Interviewer: The target is a SMODS-associating 2TM beta-strand rich effector domain-containing protein from Alphaproteobacteria, possibly just one domain of it. Its sequence is: MEILGIDVLSAVGGAAASAITFGIRSVMIAPVKAATDRARFIRGLSVIFPRKPFDGLWEVTWHVNGSRLANENTDQVSIHAVLGNVTFTTNTVLLDGGKEKCVFVGKLSERTLTGRWYDPKDEGRGYFGVFQVTLHGSLNHGSGYWSGWSSNGQVQSNKMTLKRLG

The starting design, a 79-residue minibinder, is: SAEEEMRAHANEEFDGMFALIEKVKDPEVRERKLAKLRDKKKVVLSLVGEQSEEERALLREAMAMLRKFTAEEVAAANQ

Predicted starting complex, target first:
């Protein structure tokens, strides 16, 4: 899932928020294309190995403030992992009935999954960001945050969780 | 080019794995493993192309791991 018009919570003052926005804009096209290619690469490569413990069906929950999505959103996703590289894709329904897809690509180091998300239809022009989730238990659930950039230059950071379903 | 080097490396790695599977004594098991390895080679070659250096490193690491697993599978099949 990714949200049209995501408002990104300013965790920092205006100057710091502007610097984050400027940094994202300055590098966004190449990194988003690389992230899109990375997701395809991870999914393709994952099939040459037996199913790994992190692979499977998971429930992703994420919170959004002031967006075209509900305040709390959820989707069931298939997570694919290979050699610490992870990808999954959310699909959700916007409040106006439209649909949104977001691709997540990251690296799992020890118990921390860190990566990027983006809307593949937007090709990184306005709906992309980062996420970090700490996994707990026997890799059955995790909690963390996402952060994203809206077309209006607003940055939001909010909670997200992962819960294994199968 | 980096793409040409990766294709050559992939072909070399898979040739090595095919040679390992040829050592499987049971011809029925050998043929099943050869068929599966051919499919995996097609997947790997389909992933070669315009890639970052990080993706190339990941592909090399994956092939090395697959070769290790292949050697282990051959040894187990001949017990």
């Amino acid at each position: 899932m990714e949200i049209l018009g995501i408002d990104v919570l300013s965790a920092v003052g205006g100057a710091a928020a502007s610097a984050i926005t400027f940094g994202i804009r300055s590098v966004m096209i190449a990194p988003v294309k690389a992230a899109t290619d990375r997701a395809r690469f991870i999914r393709g490569l994952s099939v040459i190995f037996p199913r790994k413990p992190f692979d499977g069906l998971w429930e992703v929950t994420w919170h959004v403030n002031g967006s075209r999505l509900a305040n709390e959103n959820t989707d069931q996703v298939s997570i694919h992992a290979v050699l610490g590289n992870v990808t999954f894709t959310t699909n959700t329904v916007l409040l106006d009935g439209g649909k949104e897809k977001c691709v997540f690509v990251g690296k799992l180091s020890e118990r921390t999954l860190t990566g990027r998300w983006y809307d593949p239809k937007d090709e990184g022009r306005g709906y992309f960001g980062v996420f970090q989730v700490t996994l707990h238990g026997s890799l059955n659930h995790g909690s963390g945050y996402w952060s994203g950039w809206s077309s209006n230059g607003q940055v939001q950071s909010n909670k997200m969780t992962l819960k294994r379903l199968g | 080019s980096a793409e040409e080097e990766m294709r050559a490396h992939a072909n070399e790695e898979f040739d090595g794995m095919f040679a390992l599977i040829e050592k499987v004594k049971d011809p029925e098991v050998r043929e099943r493993k050869l068929a599966k390895l051919r499919d995996k080679k097609k997947v790997v070659l389909s992933l070669v192309g315009e890639q970052s250096e990080e993706e190339r490193a990941l592909l090399r690491e994956a092939m090395a791991m697959l070769r290790k697993f292949t050697a282990e599978e051959v040894a187990a099949a001949n017990q």

How does it sit on the target?

Designer: Its second and third helices lie against a largely hydrophobic helical stretch. From the second, Lys40, Val43 and Val44 gather around the target's Ile48, with Lys40 hydrogen-bonding to its backbone, and Leu47 rests on the target's Phe41, Gly44 and Leu45. From the third, Leu58, Leu59, Ala62, Met65 and Phe69 cover the patch formed by the target's Phe41, Leu45 and Phe49, while Glu61 touches the target's Leu83. The binder's Glu54 and Glu55 form salt bridges with the target's Arg38, and Glu54 also with its Lys107.

All the structures here are modelled, and the effects on binding are computed estimates that no experiment has tested.

Interviewer: What happens on changing the binder's Met65 to Tyr?

Designer: It is predicted to be harmless but no help, so the starting design remains the baseline. Methionine in this third-helix position lies on the target's Phe49, and tyrosine does the same while reaching the target's Leu83. Elsewhere, the binder's Glu55 picks up the target's Asp37 and its Val43 loses the target's Val47. There seems to be room for a ring, but little reward.

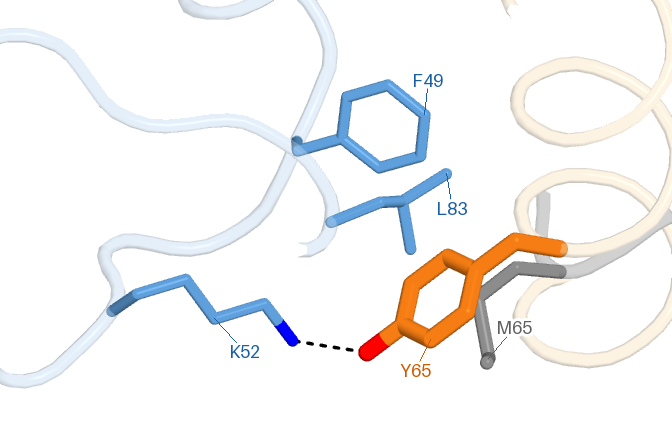
Binder Met65 to Tyr beside the target's Phe49, Lys52 and Leu83, with the old side chain gray, the new one orange and target residues blue. Each close-up shows one of several predicted models, with close polar atoms joined by dashes; the description keeps to bonds found in a majority of the models.

Interviewer: And Glu50 to Arg, in the loop between those helices?

Designer: Predicted affinity stays about level, and the change is not kept. Neither side chain holds a steady contact with the target, which probably explains why reversing the charge matters so little.

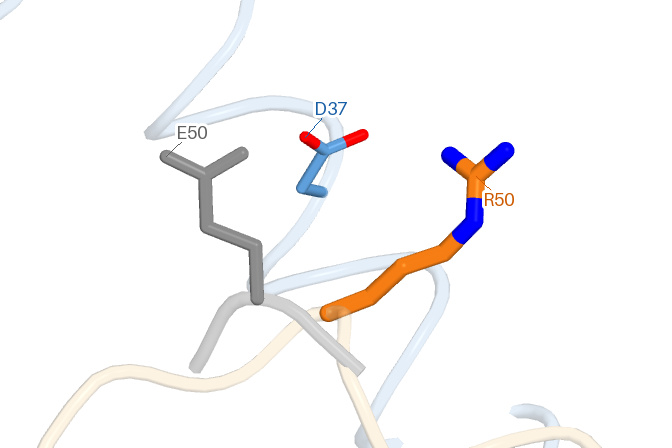
Binder Glu50 to Arg near the target's Asp37, with the old binder laid onto the new pose.

Interviewer: How about Leu58 to Phe together with Glu61 to Pro?

Designer: That mutant comes out behind in the prediction and is set aside. It has no reliable placement on the target, so its contacts can't be read. In the baseline, Leu58 nestles among the target's Phe41, Leu45, Leu83 and Asn85, where a ring might be too bulky. Proline, lacking a backbone amide hydrogen, could also disrupt the third helix. Either change might be responsible.

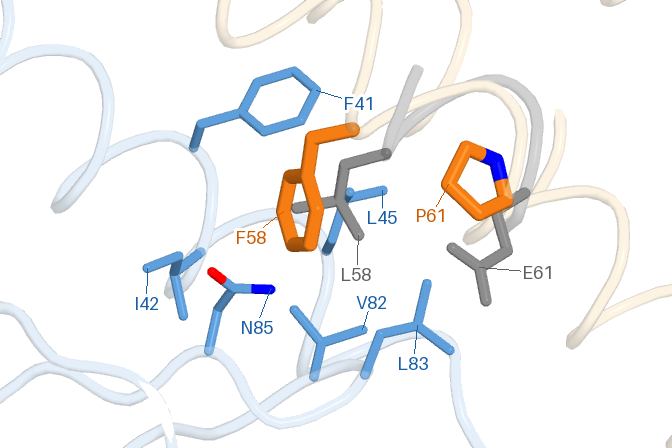
Binder Leu58 to Phe and Glu61 to Pro, with the target's Phe41, Ile42, Leu45, Val82, Leu83 and Asn85.

Interviewer: What about Glu61 to Arg on its own?

Designer: Predicted affinity rises, and this becomes the baseline. Both side chains lean on the target's Leu83, and the binder's Glu55 actually loses its hydrogen bond to the backbone of the target's Arg38, so the contacts don't explain the gain. Arginine's longer hydrocarbon stem may simply suit a leucine neighbour better.

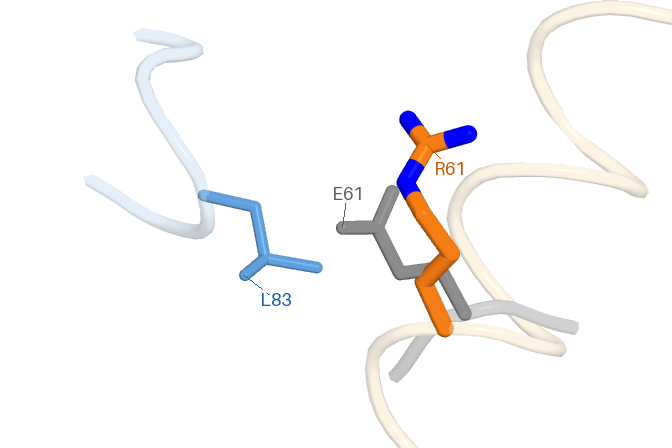
Binder Glu61 to Arg beside the target's Leu83.

Interviewer: On the second helix, what does Leu47 to Phe do?

Designer: The modelled interface improves, and Phe47 is carried forward. Like the leucine, it covers the target's Phe41, Gly44 and Leu45. Glycine has no side chain, so it leaves an open spot on the target helix that a flat ring may fill more fully. The gain comes even though the binder's Val44 slips off the target's Ile48 and its Leu58 off the target's Leu45.

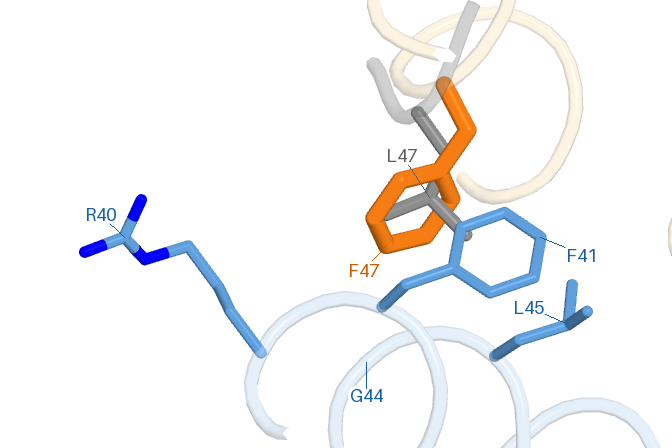
Binder Leu47 to Phe with the target's Arg40, Phe41, Gly44 and Leu45.

Interviewer: And the same substitution on the third helix, Leu66 to Phe?

Designer: That is predicted to be very harmful, and the baseline stands. Leu66 only grazes the target's Ile48 and Phe49, and with phenylalanine there the binder has no dependable docked position. A light contact need not mean spare room: the ring may crowd the target or the binder's own helices.

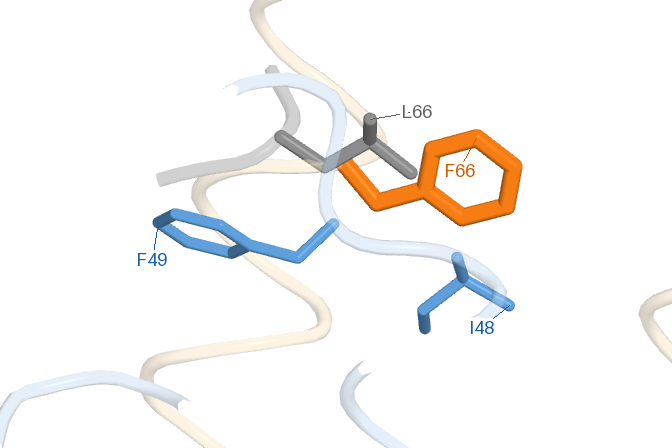
Binder Leu66 to Phe near the target's Ile48 and Phe49.

Interviewer: Suppose Leu59 to Asp is combined with Leu66 to Phe?

Designer: Predicted affinity falls steeply, and neither change is kept. Again the placement is too uncertain to interpret. Leu59 normally sits against the target's Phe41 and Leu45, an oily setting where a charge should be costly. But Phe66 alone already produces a large drop, so the aspartate's share is unknown.

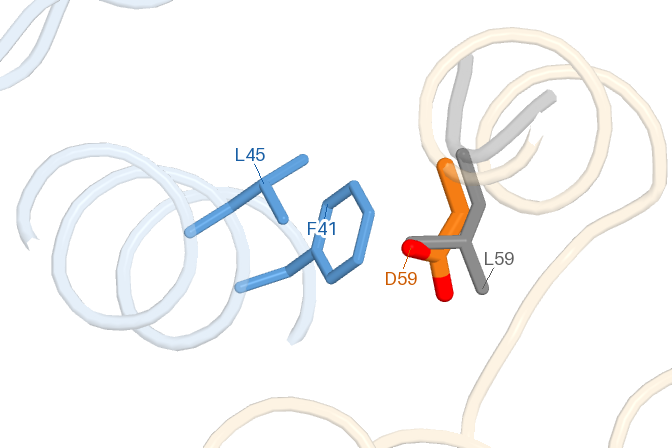
Binder Leu59 to Asp with the target's Phe41 and Leu45.

Interviewer: How does Glu55 to Asp fare alongside Met65 to Glu?

Designer: The pair comes out ahead in the prediction, and both changes enter the baseline. Asp55 keeps the salt bridge to the target's Arg38 and the contact with its Phe41, using a shorter side chain. Glu65 lies on the target's Phe49 as methionine does. Meanwhile the binder's Leu58 gains the target's Val82, and its Phe69 leaves the target's Phe49. Extra negative charge may suit this arginine-bearing surface, but neither change can be credited separately.

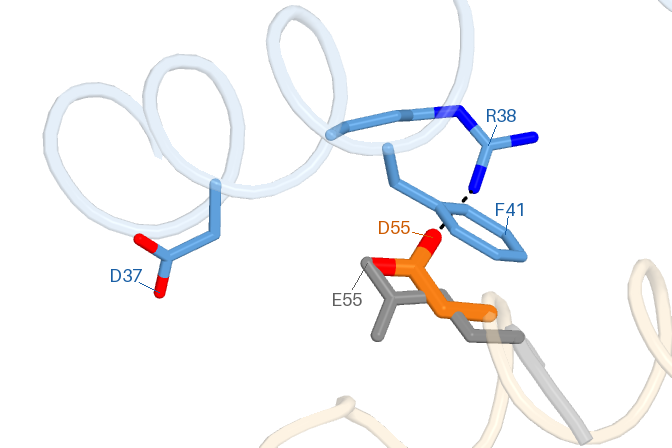
Binder Glu55 to Asp with the target's Asp37, Arg38 and Phe41.

Interviewer: What about Phe47 to Tyr with Gln51 to Ser?

Designer: The prediction is essentially unchanged, so the baseline stays. Tyrosine keeps the ring over the target's Phe41 and Gly44, and the binder's loop position 51 has no lasting target contact as either glutamine or serine. The added hydroxyl appears tolerated, at least in this pairing.

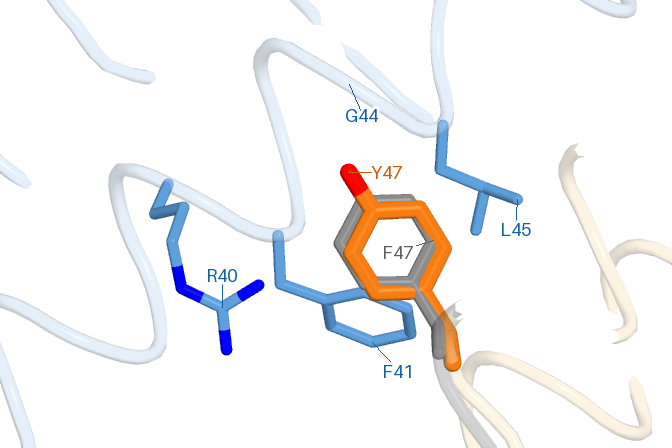
Binder Phe47 to Tyr with the target's Arg40, Phe41, Gly44 and Leu45.

Interviewer: And taking Arg61 to Glu, the starting residue?

Designer: The modelled interface deteriorates, so arginine stays. Glutamate still touches the target's Leu83, but the binder's Glu54 loses its salt bridge to the target's Lys107. That bridge coexists with Glu61 in the starting design, so it is hardly a full explanation. Still, the predictions prefer arginine in both backgrounds.

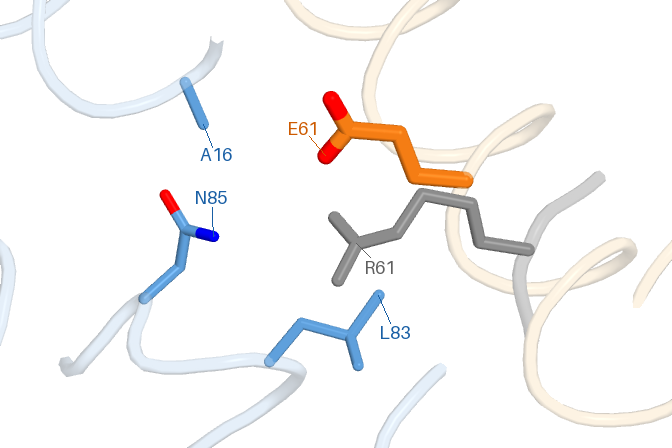
Binder Arg61 to Glu with the target's Ala16, Leu83 and Asn85.

Interviewer: What does Val43 to Thr do on the second helix?

Designer: It is predicted to be harmful and is dropped. Valine touches the target's Val47 and Ile48, whereas threonine holds only Ile48. The binder's Leu58 also loses the target's Val82, and its Ala62 the target's Leu45. The shape is nearly the same, so the likely cost is putting a hydroxyl in place of a methyl among hydrophobic neighbours.

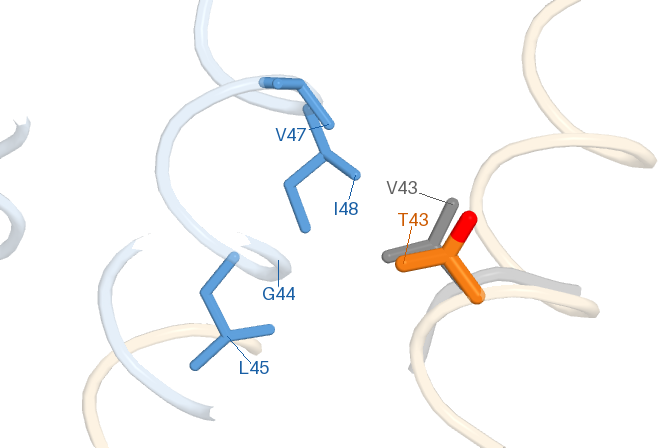
Binder Val43 to Thr with the target's Gly44, Leu45, Val47 and Ile48.

Interviewer: And Leu59 to Val?

Designer: Predicted affinity falls, and leucine is retained. Valine still meets the target's Phe41 but no longer its Leu45. The binder's Val44 regains the target's Ile48, while its Leu58 loses the target's Val82. Valine is probably too short to span the patch, and it is less suited to a helix.

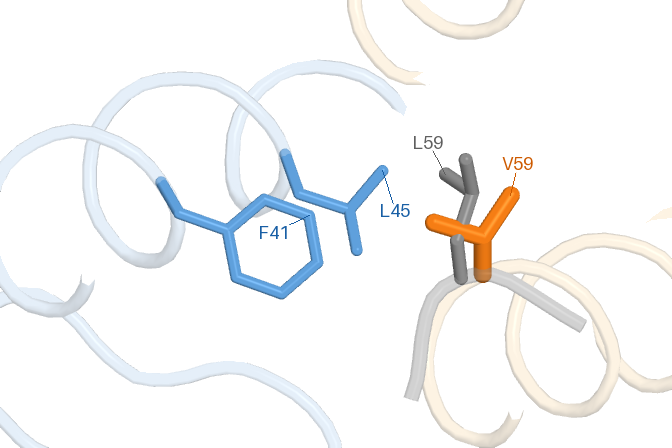
Binder Leu59 to Val with the target's Phe41 and Leu45.

Interviewer: Then something larger, Leu59 to Tyr?

Designer: This mutant also comes out behind in the prediction, leaving the baseline as it is. Tyrosine likewise keeps the target's Phe41 and misses its Leu45. New contacts appear, from the binder's Met6, Val44 and Leu58 to the target's Phe41, Ile48 and Leu45 respectively, though its Arg61 leaves the target's Leu83. With smaller and larger replacements both behind, leucine's particular shape seems to matter.

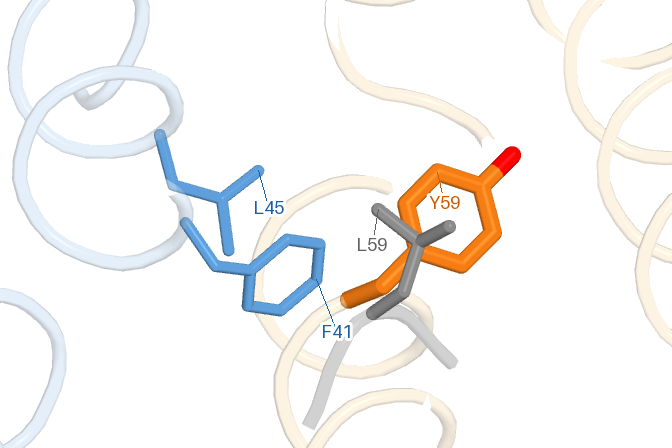
Binder Leu59 to Tyr with the target's Phe41 and Leu45.

Interviewer: How about Phe47 to Ile?

Designer: The modelled interface deteriorates, so the ring stays. Isoleucine touches the target's Phe41, Gly44 and also Leu45. The binder's Val44 and Leu58 regain the target's Ile48 and Leu45, while its Val43 loses the target's Val47. Those contacts don't account for the drop. Leucine and isoleucine both trail phenylalanine, which suggests that a flat aromatic face is what suits this spot.

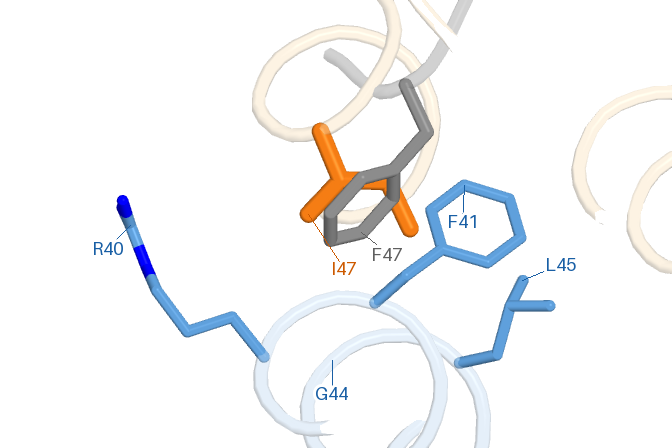
Binder Phe47 to Ile with the target's Arg40, Phe41, Gly44 and Leu45.

Interviewer: What does Leu66 to Phe do in the present baseline?

Designer: Predicted affinity falls sharply, and the change is discarded. This time the pose can be read, with the ring against the target's Ile48 and Pro50. The binder's Lys40 loses its hydrogen bond to the backbone of the target's Ile48, and its Val43 and Leu58 lose the target's Val47 and Val82. The ring may make its own contacts at the cost of how both helices are seated.

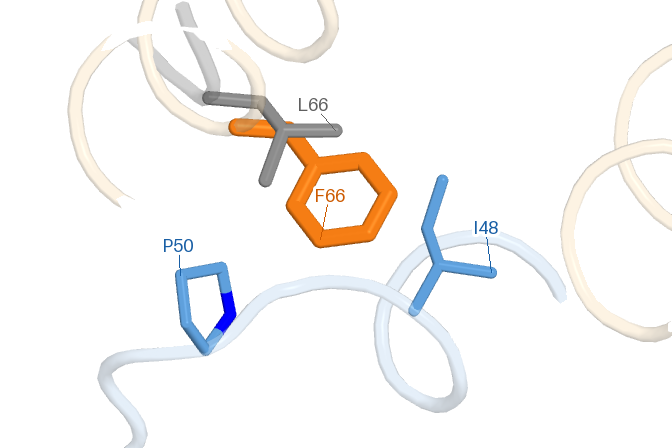
Binder Leu66 to Phe with the target's Ile48 and Pro50.

Interviewer: And Asp55 to Glu together with Leu66 to Met?

Designer: The combination is predicted to be harmful and is not adopted. Glu55 stays on the target's Phe41 but lacks the salt bridge to its Arg38. Met66 meets the target's Ile48 and Pro50, and the binder's Lys40, Val43 and Leu58 show the same losses as with Phe66. A salt bridge forms between the binder's Glu72 and the target's Arg51, evidently without compensating. The blame can't be divided between the changes.

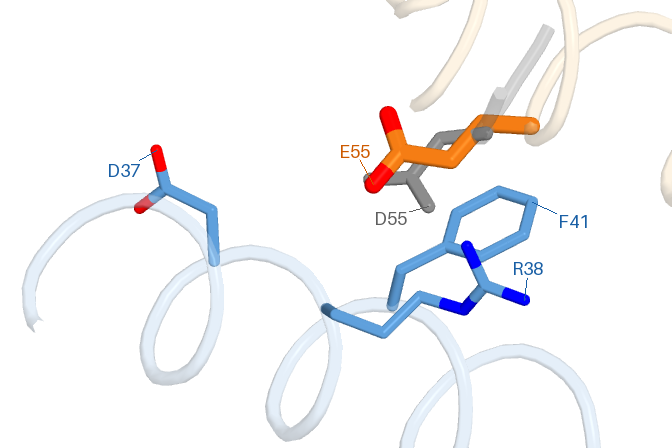
Binder Asp55 to Glu with the target's Asp37, Arg38 and Phe41.

Interviewer: What about Ala62 to Val, on the third helix?

Designer: It is predicted to be helpful and becomes the baseline. Valine sits on the target's Leu45 and Phe49 as alanine does, and its extra methyl groups plausibly fill the space between them. The binder's Phe47 also gains the target's Arg40. Its Lys40, Val43 and Leu58 lose the same contacts as in the Phe66 and Met66 mutants, so those losses alone can't explain why those mutants fall behind.

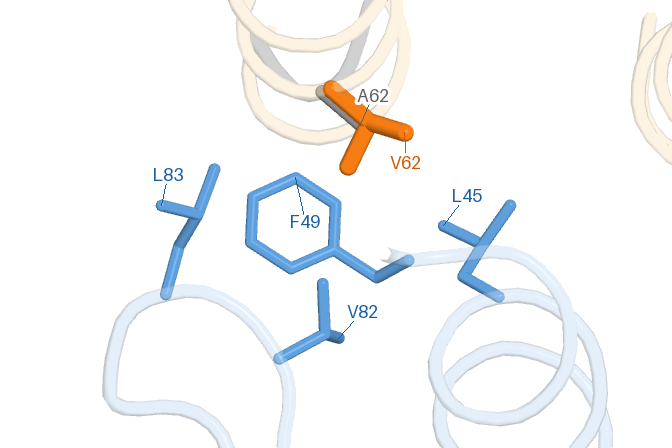
Binder Ala62 to Val with the target's Leu45, Phe49, Val82 and Leu83.

Interviewer: Which design is best overall?

Designer: That one, which combines Leu47 to Phe, Glu55 to Asp, Glu61 to Arg, Ala62 to Val and Met65 to Glu. It comes out far ahead of the start in the prediction, with a confidently modelled interface. Its sequence is: SAEEEMRAHANEEFDGMFALIEKVKDPEVRERKLAKLRDKKKVVLSFVGEQSEEDRALLRRVMAELRKFTAEEVAAANQ

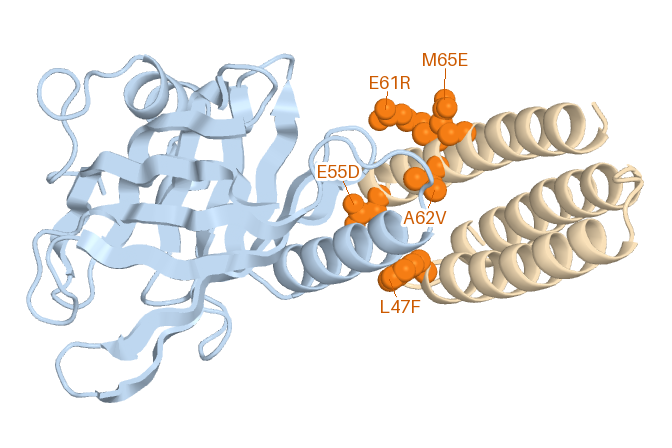
The whole final complex, with the target pale blue, the binder pale orange and the side chains that differ from the start as orange spheres.

Interviewer: So what does this target want from a binder?

Designer: The predictions favor closely fitted hydrophobic side chains along its helical patch. On the binder, that means an aromatic ring at 47 over the target's Phe41 and Gly44, leucine at 59 spanning the target's Phe41 and Leu45, valine at 62 on its Leu45 and Phe49, and nonpolar valine at 43 against its Ile48. The binder's Leu58 is central too, though never changed alone.

Around that core, the favored design has arginine at 61 beside the target's Leu83, and acids facing the target's basic residues: Glu54 with Arg38 and Lys107, Asp55 with Arg38, and Glu65 and Glu72 with Arg51. The binder's loop positions 50 and 51 seem to matter little, even though Glu50 ends up near the like charge of the target's Asp37.

Above all, the predictions argue against phenylalanine at binder position 66. They also disfavor threonine at 43, leucine or isoleucine at 47, valine or tyrosine at 59, and glutamate at 61.